# Substitutions in a nanobody against a neocarzinostatin family protein

The target is a neocarzinostatin family protein from Micromonosporaceae.

Target sequence: MSLSRHFRRVLTAAVVMTATAVTTAAPAFAAAVIPLSWTASYAGAQAGGTATYTQDPFGITRTTTVKGVIKTGSGSGCFHAVIDAQGTSWTSPATCSGETAQSFLTTFQAVSIGRVPTVRLCSAAGTSACGTAVPLW

Starting nanobody, numbered sequentially rather than by an antibody scheme: EVQLVESGGGLVQPGRSLTLSCAASGFTVSSYTMGWYRQAPGKQRELVAAITSEGPDYADSVKGRFTISRDNAKNSIYLQMNSLRPEDTALYYCARIEAGFPKPSVVWGQGTQVTVSS

This is the structural model for those sequences.
Amino acid sequence: MSLSRHFRRVLTAAVVMTATAVTTAAPAFAAAVIPLSWTASYAGAQAGGTATYTQDPFGITRTTTVKGVIKTGSGSGCFHAVIDAQGTSWTSPATCSGETAQSFLTTFQAVSIGRVPTVRLCSAAGTSACGTAVPLW
Amino acid sequence: EVQLVESGGGLVQPGRSLTLSCAASGFTVSSYTMGWYRQAPGKQRELVAAITSEGPDYADSVKGRFTISRDNAKNSIYLQMNSLRPEDTALYYCARIEAGFPKPSVVWGQGTQVTVSS
């Protein structure tokens, strides 16, 4: 006498996902680029991270993702990173002395031809003063 | 209020030259990145030349043949196109370009047609 039980087979599709990945298409639209490592400093504080970009397949812009961490080190006061993308700027959250190092992530699009976007580490208080601009491309 | 008006397009034979003009109003061209884009039938719009405060730059396909310039007194930009090829046939757009977080701001003109045919 066999008691039929419901065999609940959970199909593990983990192996099947590969077929539709068709990973081949993505690289064809964007030139693969090596992430650029960057460092910036000002008044005893340091920031560093990576910049990675893809070329717009239409040749119009580069989409750039910037990751960074600000460490105040021996600097006093508050600091933030400022990205200049061909006259348009973005400012990270500030990191102040005594705080845990904070990360930031941002994305911008800029014309693939023209002045190279930069990052600087700046004082976040009062008159904004900055270190040397560092290229992100 | 911001406007870009292209002119100077036309039908030319291969190997000939054309100059495109773009008159801007509502803003000062020297304060922005300005560019020339083109779009051939059935193709995507592509940047062919740009001019910034640091000077001009060009796509590889037109380098050495095309020259972008700016006249601040006339608030205009130009594209000198030499040694034209059939592949240069396209609708040419003047553009004002600003980088953006995350997306750029682009103001387009209406375009001027360039046709290169034997």

All structures and effects described here are predictions from models, untested by experiment.

The first variant, I97L/G100H, alters the nanobody's third binding loop, CDR3. In the starting design, which serves as parent, Ile97 rests against target Val111, and Gly100 forms a backbone-to-backbone hydrogen bond with target Gln109. The pair is predicted to be very harmful. No reliable binding pose emerges, so neither substitution can be singled out, although a histidine may be hard to fit where glycine brings two backbones together.

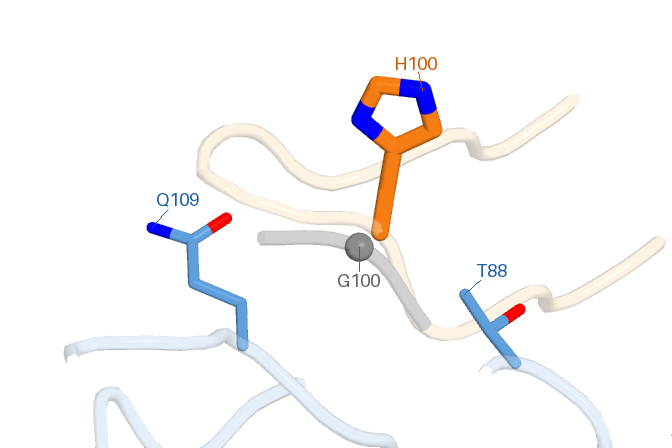
G100H beside target Thr88 and Gln109, with the old side chain in gray, the new one in orange and target residues in blue. The close-ups each come from a single predicted structure, whose polar contacts are dashed; the discussion ignores those that don't recur across predictions.

P104E replaces a CDR3 proline that lies against target Gln109. This substitution is predicted to be helpful, and the variant becomes the parent. Glu104 keeps the contact, adds a backbone hydrogen bond to Gln109 and forms a hydrogen bond with target Thr61, while nanobody Lys103 also settles against Gln109. Proline has a constrained backbone and no amide hydrogen, so removing it probably lets the loop pair more fully with this target strand.

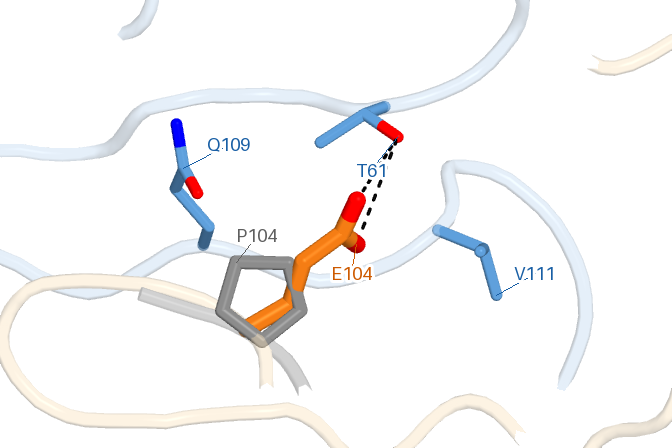
P104E with target Thr61, Gln109 and Val111.

P102Y replaces the other CDR3 proline, which touches target Thr107 and shares a backbone hydrogen bond with target Gln109. The change is predicted to be very harmful. The variant cannot be placed on the target with confidence. Tyrosine may be too large here, or the proline ring may be needed to hold the loop in shape.

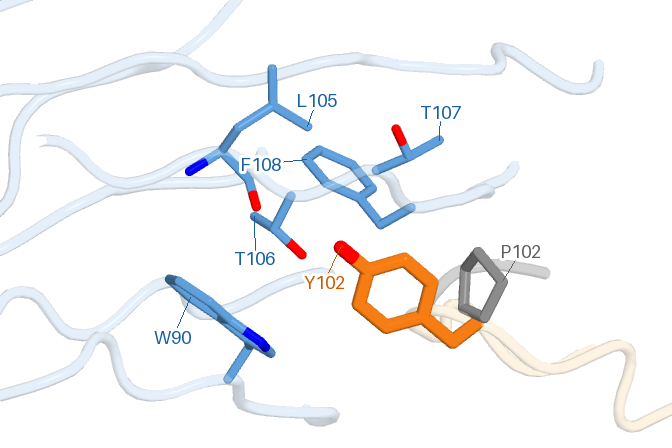
P102Y overlaid on the parent complex, near target Trp90, Thr106, Thr107 and Phe108.

A50V/F101P combines changes in two loops. Ala50, in CDR2, only grazes target Ile60 and Ile113, whereas Phe101, in CDR3, nestles among target Ile83, Ala85, Thr88, Ser89, Trp90, Thr106 and Phe108. Together the substitutions are predicted to be severely harmful. There is no dependable model of the complex. Loss of the well-packed aromatic ring is the likelier cause, but a contribution from Val50 cannot be excluded.

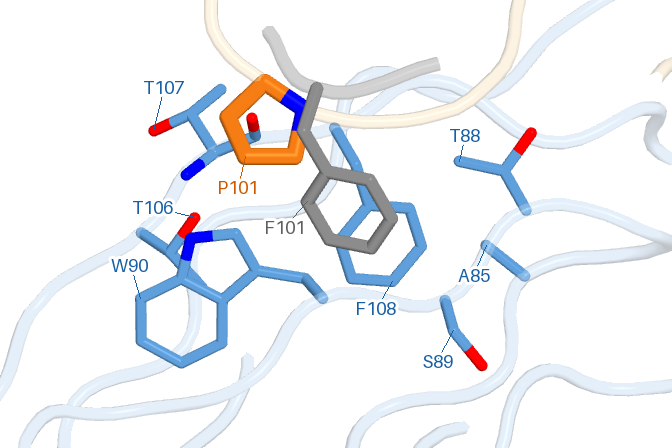
F101P among target residues including Ala85, Thr88, Trp90 and Phe108.

In T52Q/A99L, the CDR2 threonine being replaced contacts target Ile113 and Gly114. The CDR3 alanine fits against target Ala85 and Ala110, with a backbone hydrogen bond to target Thr88. This combination is predicted to be very harmful. The nanobody shifts, with Gln52 bonding to target Gln86 and Leu99 lying against target Thr61. Its Ala50 and Glu54 gain contacts, but Gly100 loses its bond to target Gln109, and Phe101 leaves target Ile83 and Ala85. One or both of the larger side chains probably cannot fit the original arrangement.

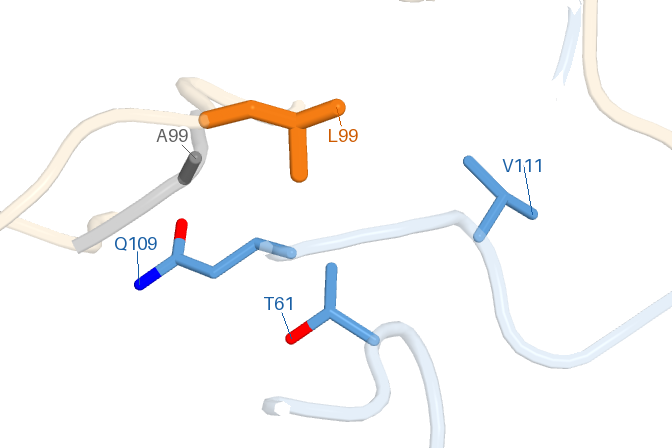
A99L with target Thr61, Gln109 and Val111, the parent overlaid on the variant complex.

P56T changes a CDR2 proline that makes only glancing contact with target Ile113. It is predicted to be helpful and joins P104E in the parent. Thr56 touches Ile113 just as lightly, so the contacts do not explain the gain. Greater freedom in the CDR2 backbone is one possibility.

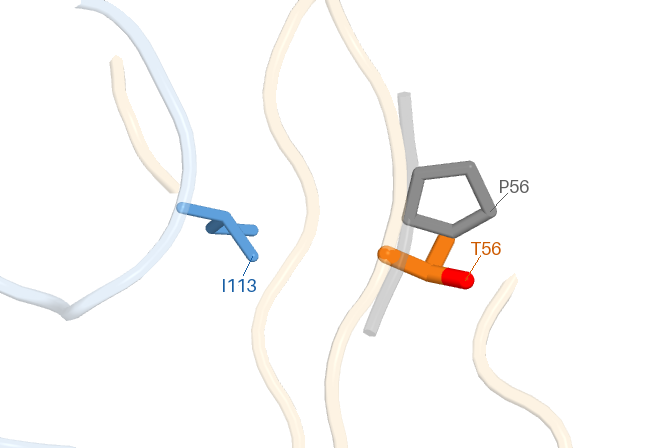
P56T near target Ile113.

F101I puts a branched aliphatic side chain in place of the ring that sits among target Ile83, Trp90, Phe108 and their neighbors. The exchange is predicted to be very harmful. Ile101 still touches target Thr88, Ser89, Trp90 and Phe108 but no longer reaches Ile83, Ala85 or Thr106. Nanobody Pro102 also parts from target Thr107, although Ala99 picks up target Gln86. Hydrophobicity alone seems insufficient at a site that suits the reach and flat face of phenylalanine.

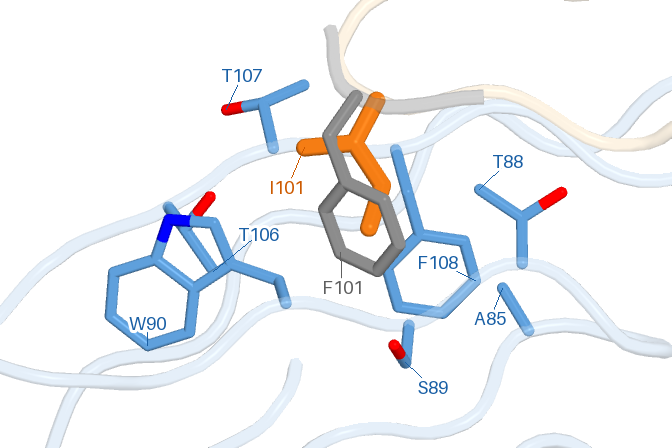
F101I with target Ala85, Thr88, Ser89, Trp90, Thr106 and Phe108.

F101V/E104D shrinks the same aromatic residue and shortens Glu104, which hydrogen-bonds to target Thr61 and, through the backbone, to Gln109. The predicted effect is strongly harmful. No trustworthy pose is found. Given the result with isoleucine, the still smaller valine could account for the loss, and the effect of Asp104 remains unknown.

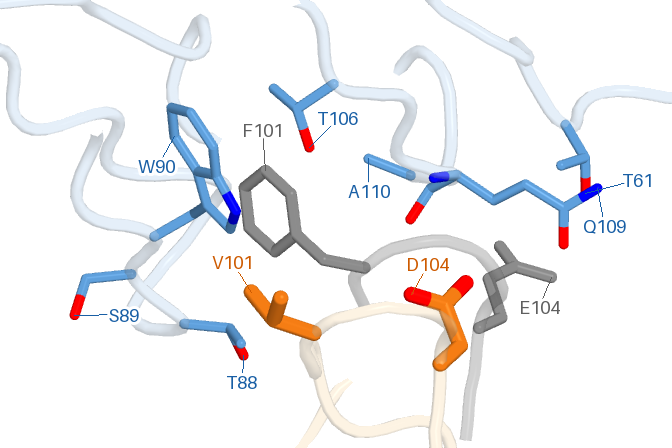
F101V/E104D overlaid on the parent complex, near target Thr61, Thr88, Trp90 and Gln109.

E54D shortens an acidic CDR2 side chain that leans on target Gly114. It is predicted to be harmless, with no clear gain, and the parent is retained. Asp54 makes the same contact with the same charge, which probably explains why so little changes.

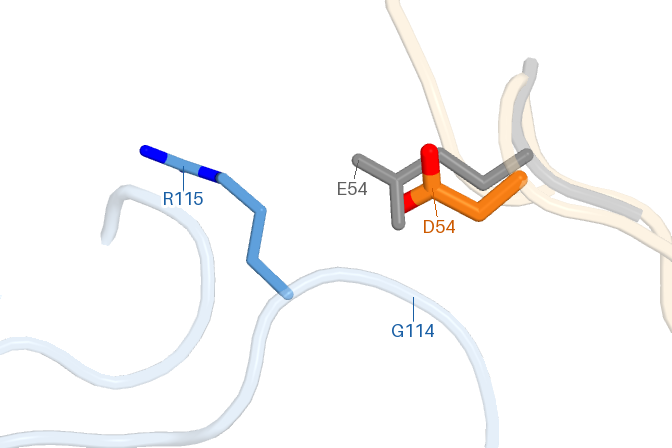
E54D beside target Gly114 and Arg115.

E54D/E104L repeats that substitution next to target Gly114 and also replaces the glutamate that touches and bonds to target Thr61 and Gln109. The pair is predicted to be helpful, and both substitutions pass into the parent. Leu104 gives up Thr61 but keeps the backbone bond to Gln109 and lies against both Gln109 and target Ala110. Asp54 still touches Gly114 and now bonds to the backbone of target Arg115. Because E54D alone is neutral, the leucine probably supplies the gain, perhaps by covering the strand without the cost of burying a charge. The new Asp54 bond may also contribute in this combination.

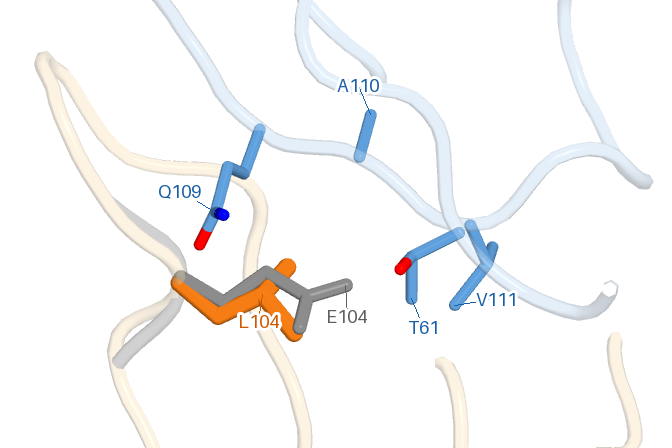
E104L with target Thr61, Gln109, Ala110 and Val111.

I97T places a smaller, polar residue near the base of CDR3, where isoleucine just brushes target Val111. This is predicted to be harmful. Thr97 brushes Val111 in the same way, so the contacts offer no explanation. Isoleucine may help support the loop or keep its surroundings nonpolar.

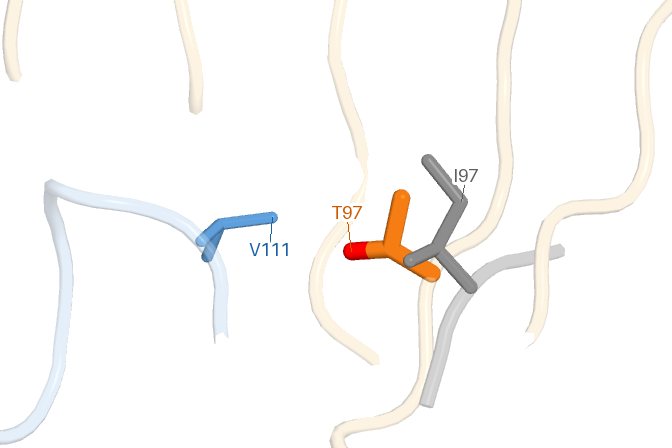
I97T near target Val111.

Y58F/P102V removes the hydroxyl from a CDR2 tyrosine that scarcely reaches target Ile60, and replaces the proline that contacts target Thr107 and bonds to the backbone of Gln109. The two together are predicted to be very harmful. Phe58 remains marginal, but Val102 makes its backbone bond with Thr107 instead, and nanobody Lys103 loses contact with Gln109. The altered strand pairing points to position 102, although neither substitution is tried alone.

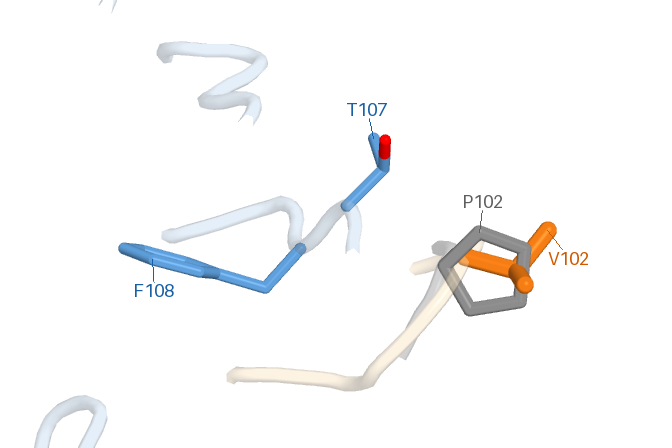
P102V beside target Thr107 and Phe108.

P102H changes only that proline, again starting from its contacts with target Thr107 and Gln109. Histidine is predicted to be highly harmful. It lacks the backbone bond and only skims those two residues, and the whole nanobody moves. Its Thr33, Leu47 and Thr52 lose target Val111, Ile60 and Ile113, respectively, and new contacts from its Tyr37, Leu47 and Asp54 do not compensate. With the tyrosine and valine variants, this suggests that proline sets a loop shape on which the wider interface depends.

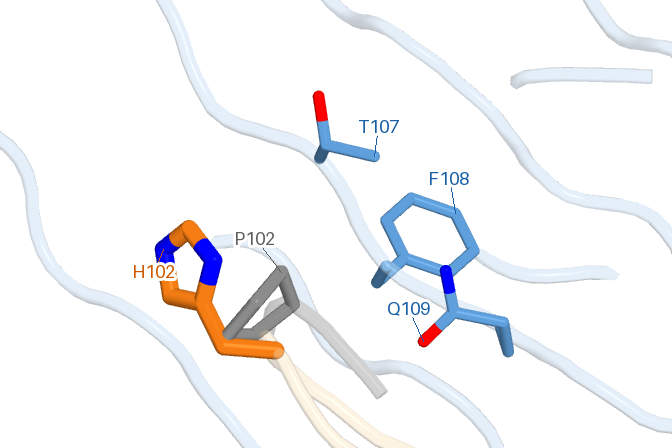
P102H with target Thr107, Phe108 and Gln109.

G55Y adds an aromatic side chain in CDR2, where glycine is in faint contact with target Ile113. The addition is predicted to be harmful. Tyr55 lies against Ile113 and Gly114 of the target, but nanobody Asp54 loses its own contact with Gly114. The ring may displace its neighbor, or the turn may need the flexibility of glycine.

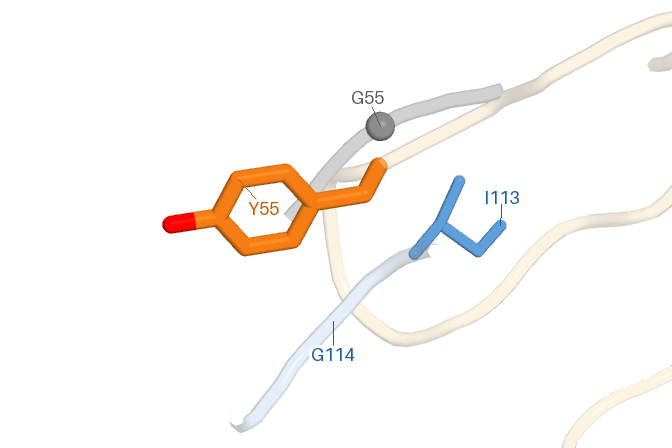
G55Y beside target Ile113 and Gly114.

T33W enlarges a CDR1 residue that rests on target Val111. The predicted effect is harmful. Trp33 keeps Val111 and extends to target Gln86, Ile113 and Gly114, so lost contact is not the explanation. The bulky indole may crowd the target loop or shield polar groups from water.

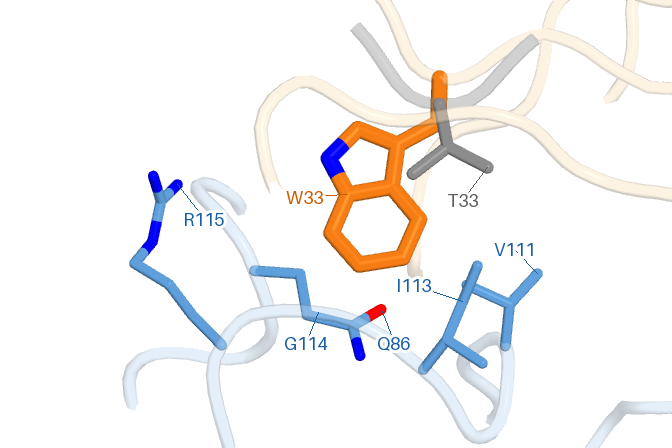
T33W with target Gln86, Val111, Ile113, Gly114 and Arg115.

D57L/F101A replaces a CDR2 aspartate that lies against target Ile60 and Ile113, along with the CDR3 phenylalanine seated in the patch around target Ile83, Trp90 and Phe108. The combination is predicted to be very harmful. Leu57 keeps both of the aspartate's contacts, but Ala101 reaches only Phe108, and nanobody Pro102 loses its contact with target Thr107 and its backbone bond to target Gln109. Removing the ring probably vacates the patch and loosens the adjoining strand pairing, although the effect of Leu57 cannot be separated out.

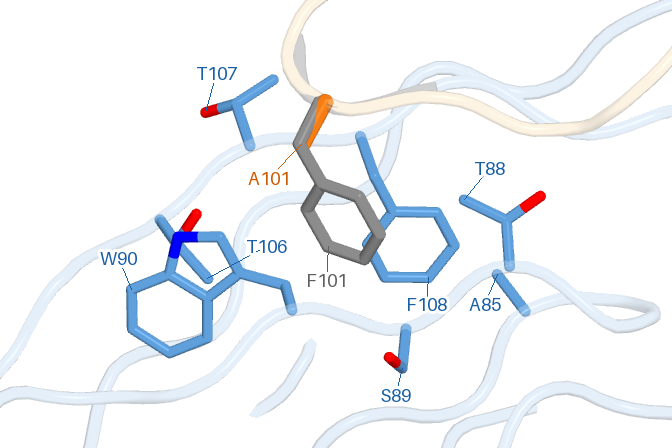
F101A with target Ala85, Thr88, Ser89, Trp90, Thr106, Thr107 and Phe108.

The best design of the series is E54D/P56T/P104L relative to the starting nanobody, with position 104 reaching leucine by way of glutamate. Together these substitutions are predicted to be very helpful, and the interface is modelled with confidence.

Final sequence: EVQLVESGGGLVQPGRSLTLSCAASGFTVSSYTMGWYRQAPGKQRELVAAITSDGTDYADSVKGRFTISRDNAKNSIYLQMNSLRPEDTALYYCARIEAGFPKLSVVWGQGTQVTVSS

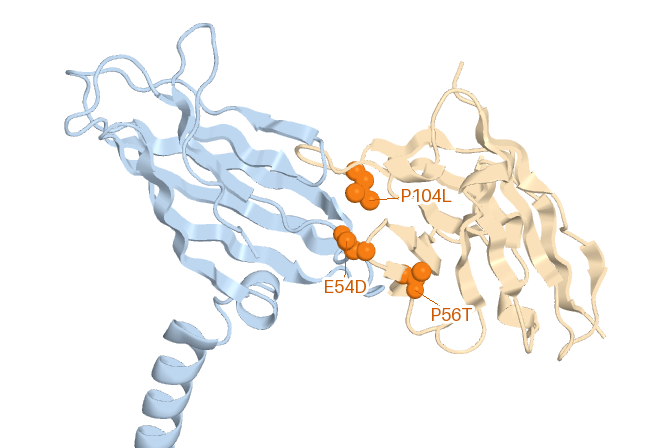
The whole final complex, with the target in pale blue, the nanobody in pale orange and the side chains that differ from the start as orange spheres.

Against this target, the predictions favor a binder whose CDR3 pairs with the strand around target Gln109, through backbone hydrogen bonds from nanobody positions 100, 102 and 104. They favor phenylalanine at 101, spanning the patch around target Ile83, Trp90 and Phe108, and proline at 102. At 104, leucine appears preferable to glutamate, and glutamate to proline, which suggests a need for a free backbone amide and a nonpolar side chain. The small Ala99 and Gly100 are best kept, although the evidence for both comes from paired substitutions, and isoleucine is preferred to threonine at 97.

The rest of the modelled interface meets target Ile60 and the stretch from Val111 to Arg115, using nanobody Thr33, framework Leu47, Thr52, Asp54 and Asp57. Here the predictions accept either acidic residue at 54 and prefer threonine to proline at 56. They disfavor large aromatic residues at 33 and 55, even though these touch more of the target, and they weigh most heavily against changes that shrink Phe101, replace Pro102 or disturb the pairing of CDR3 with the target strand.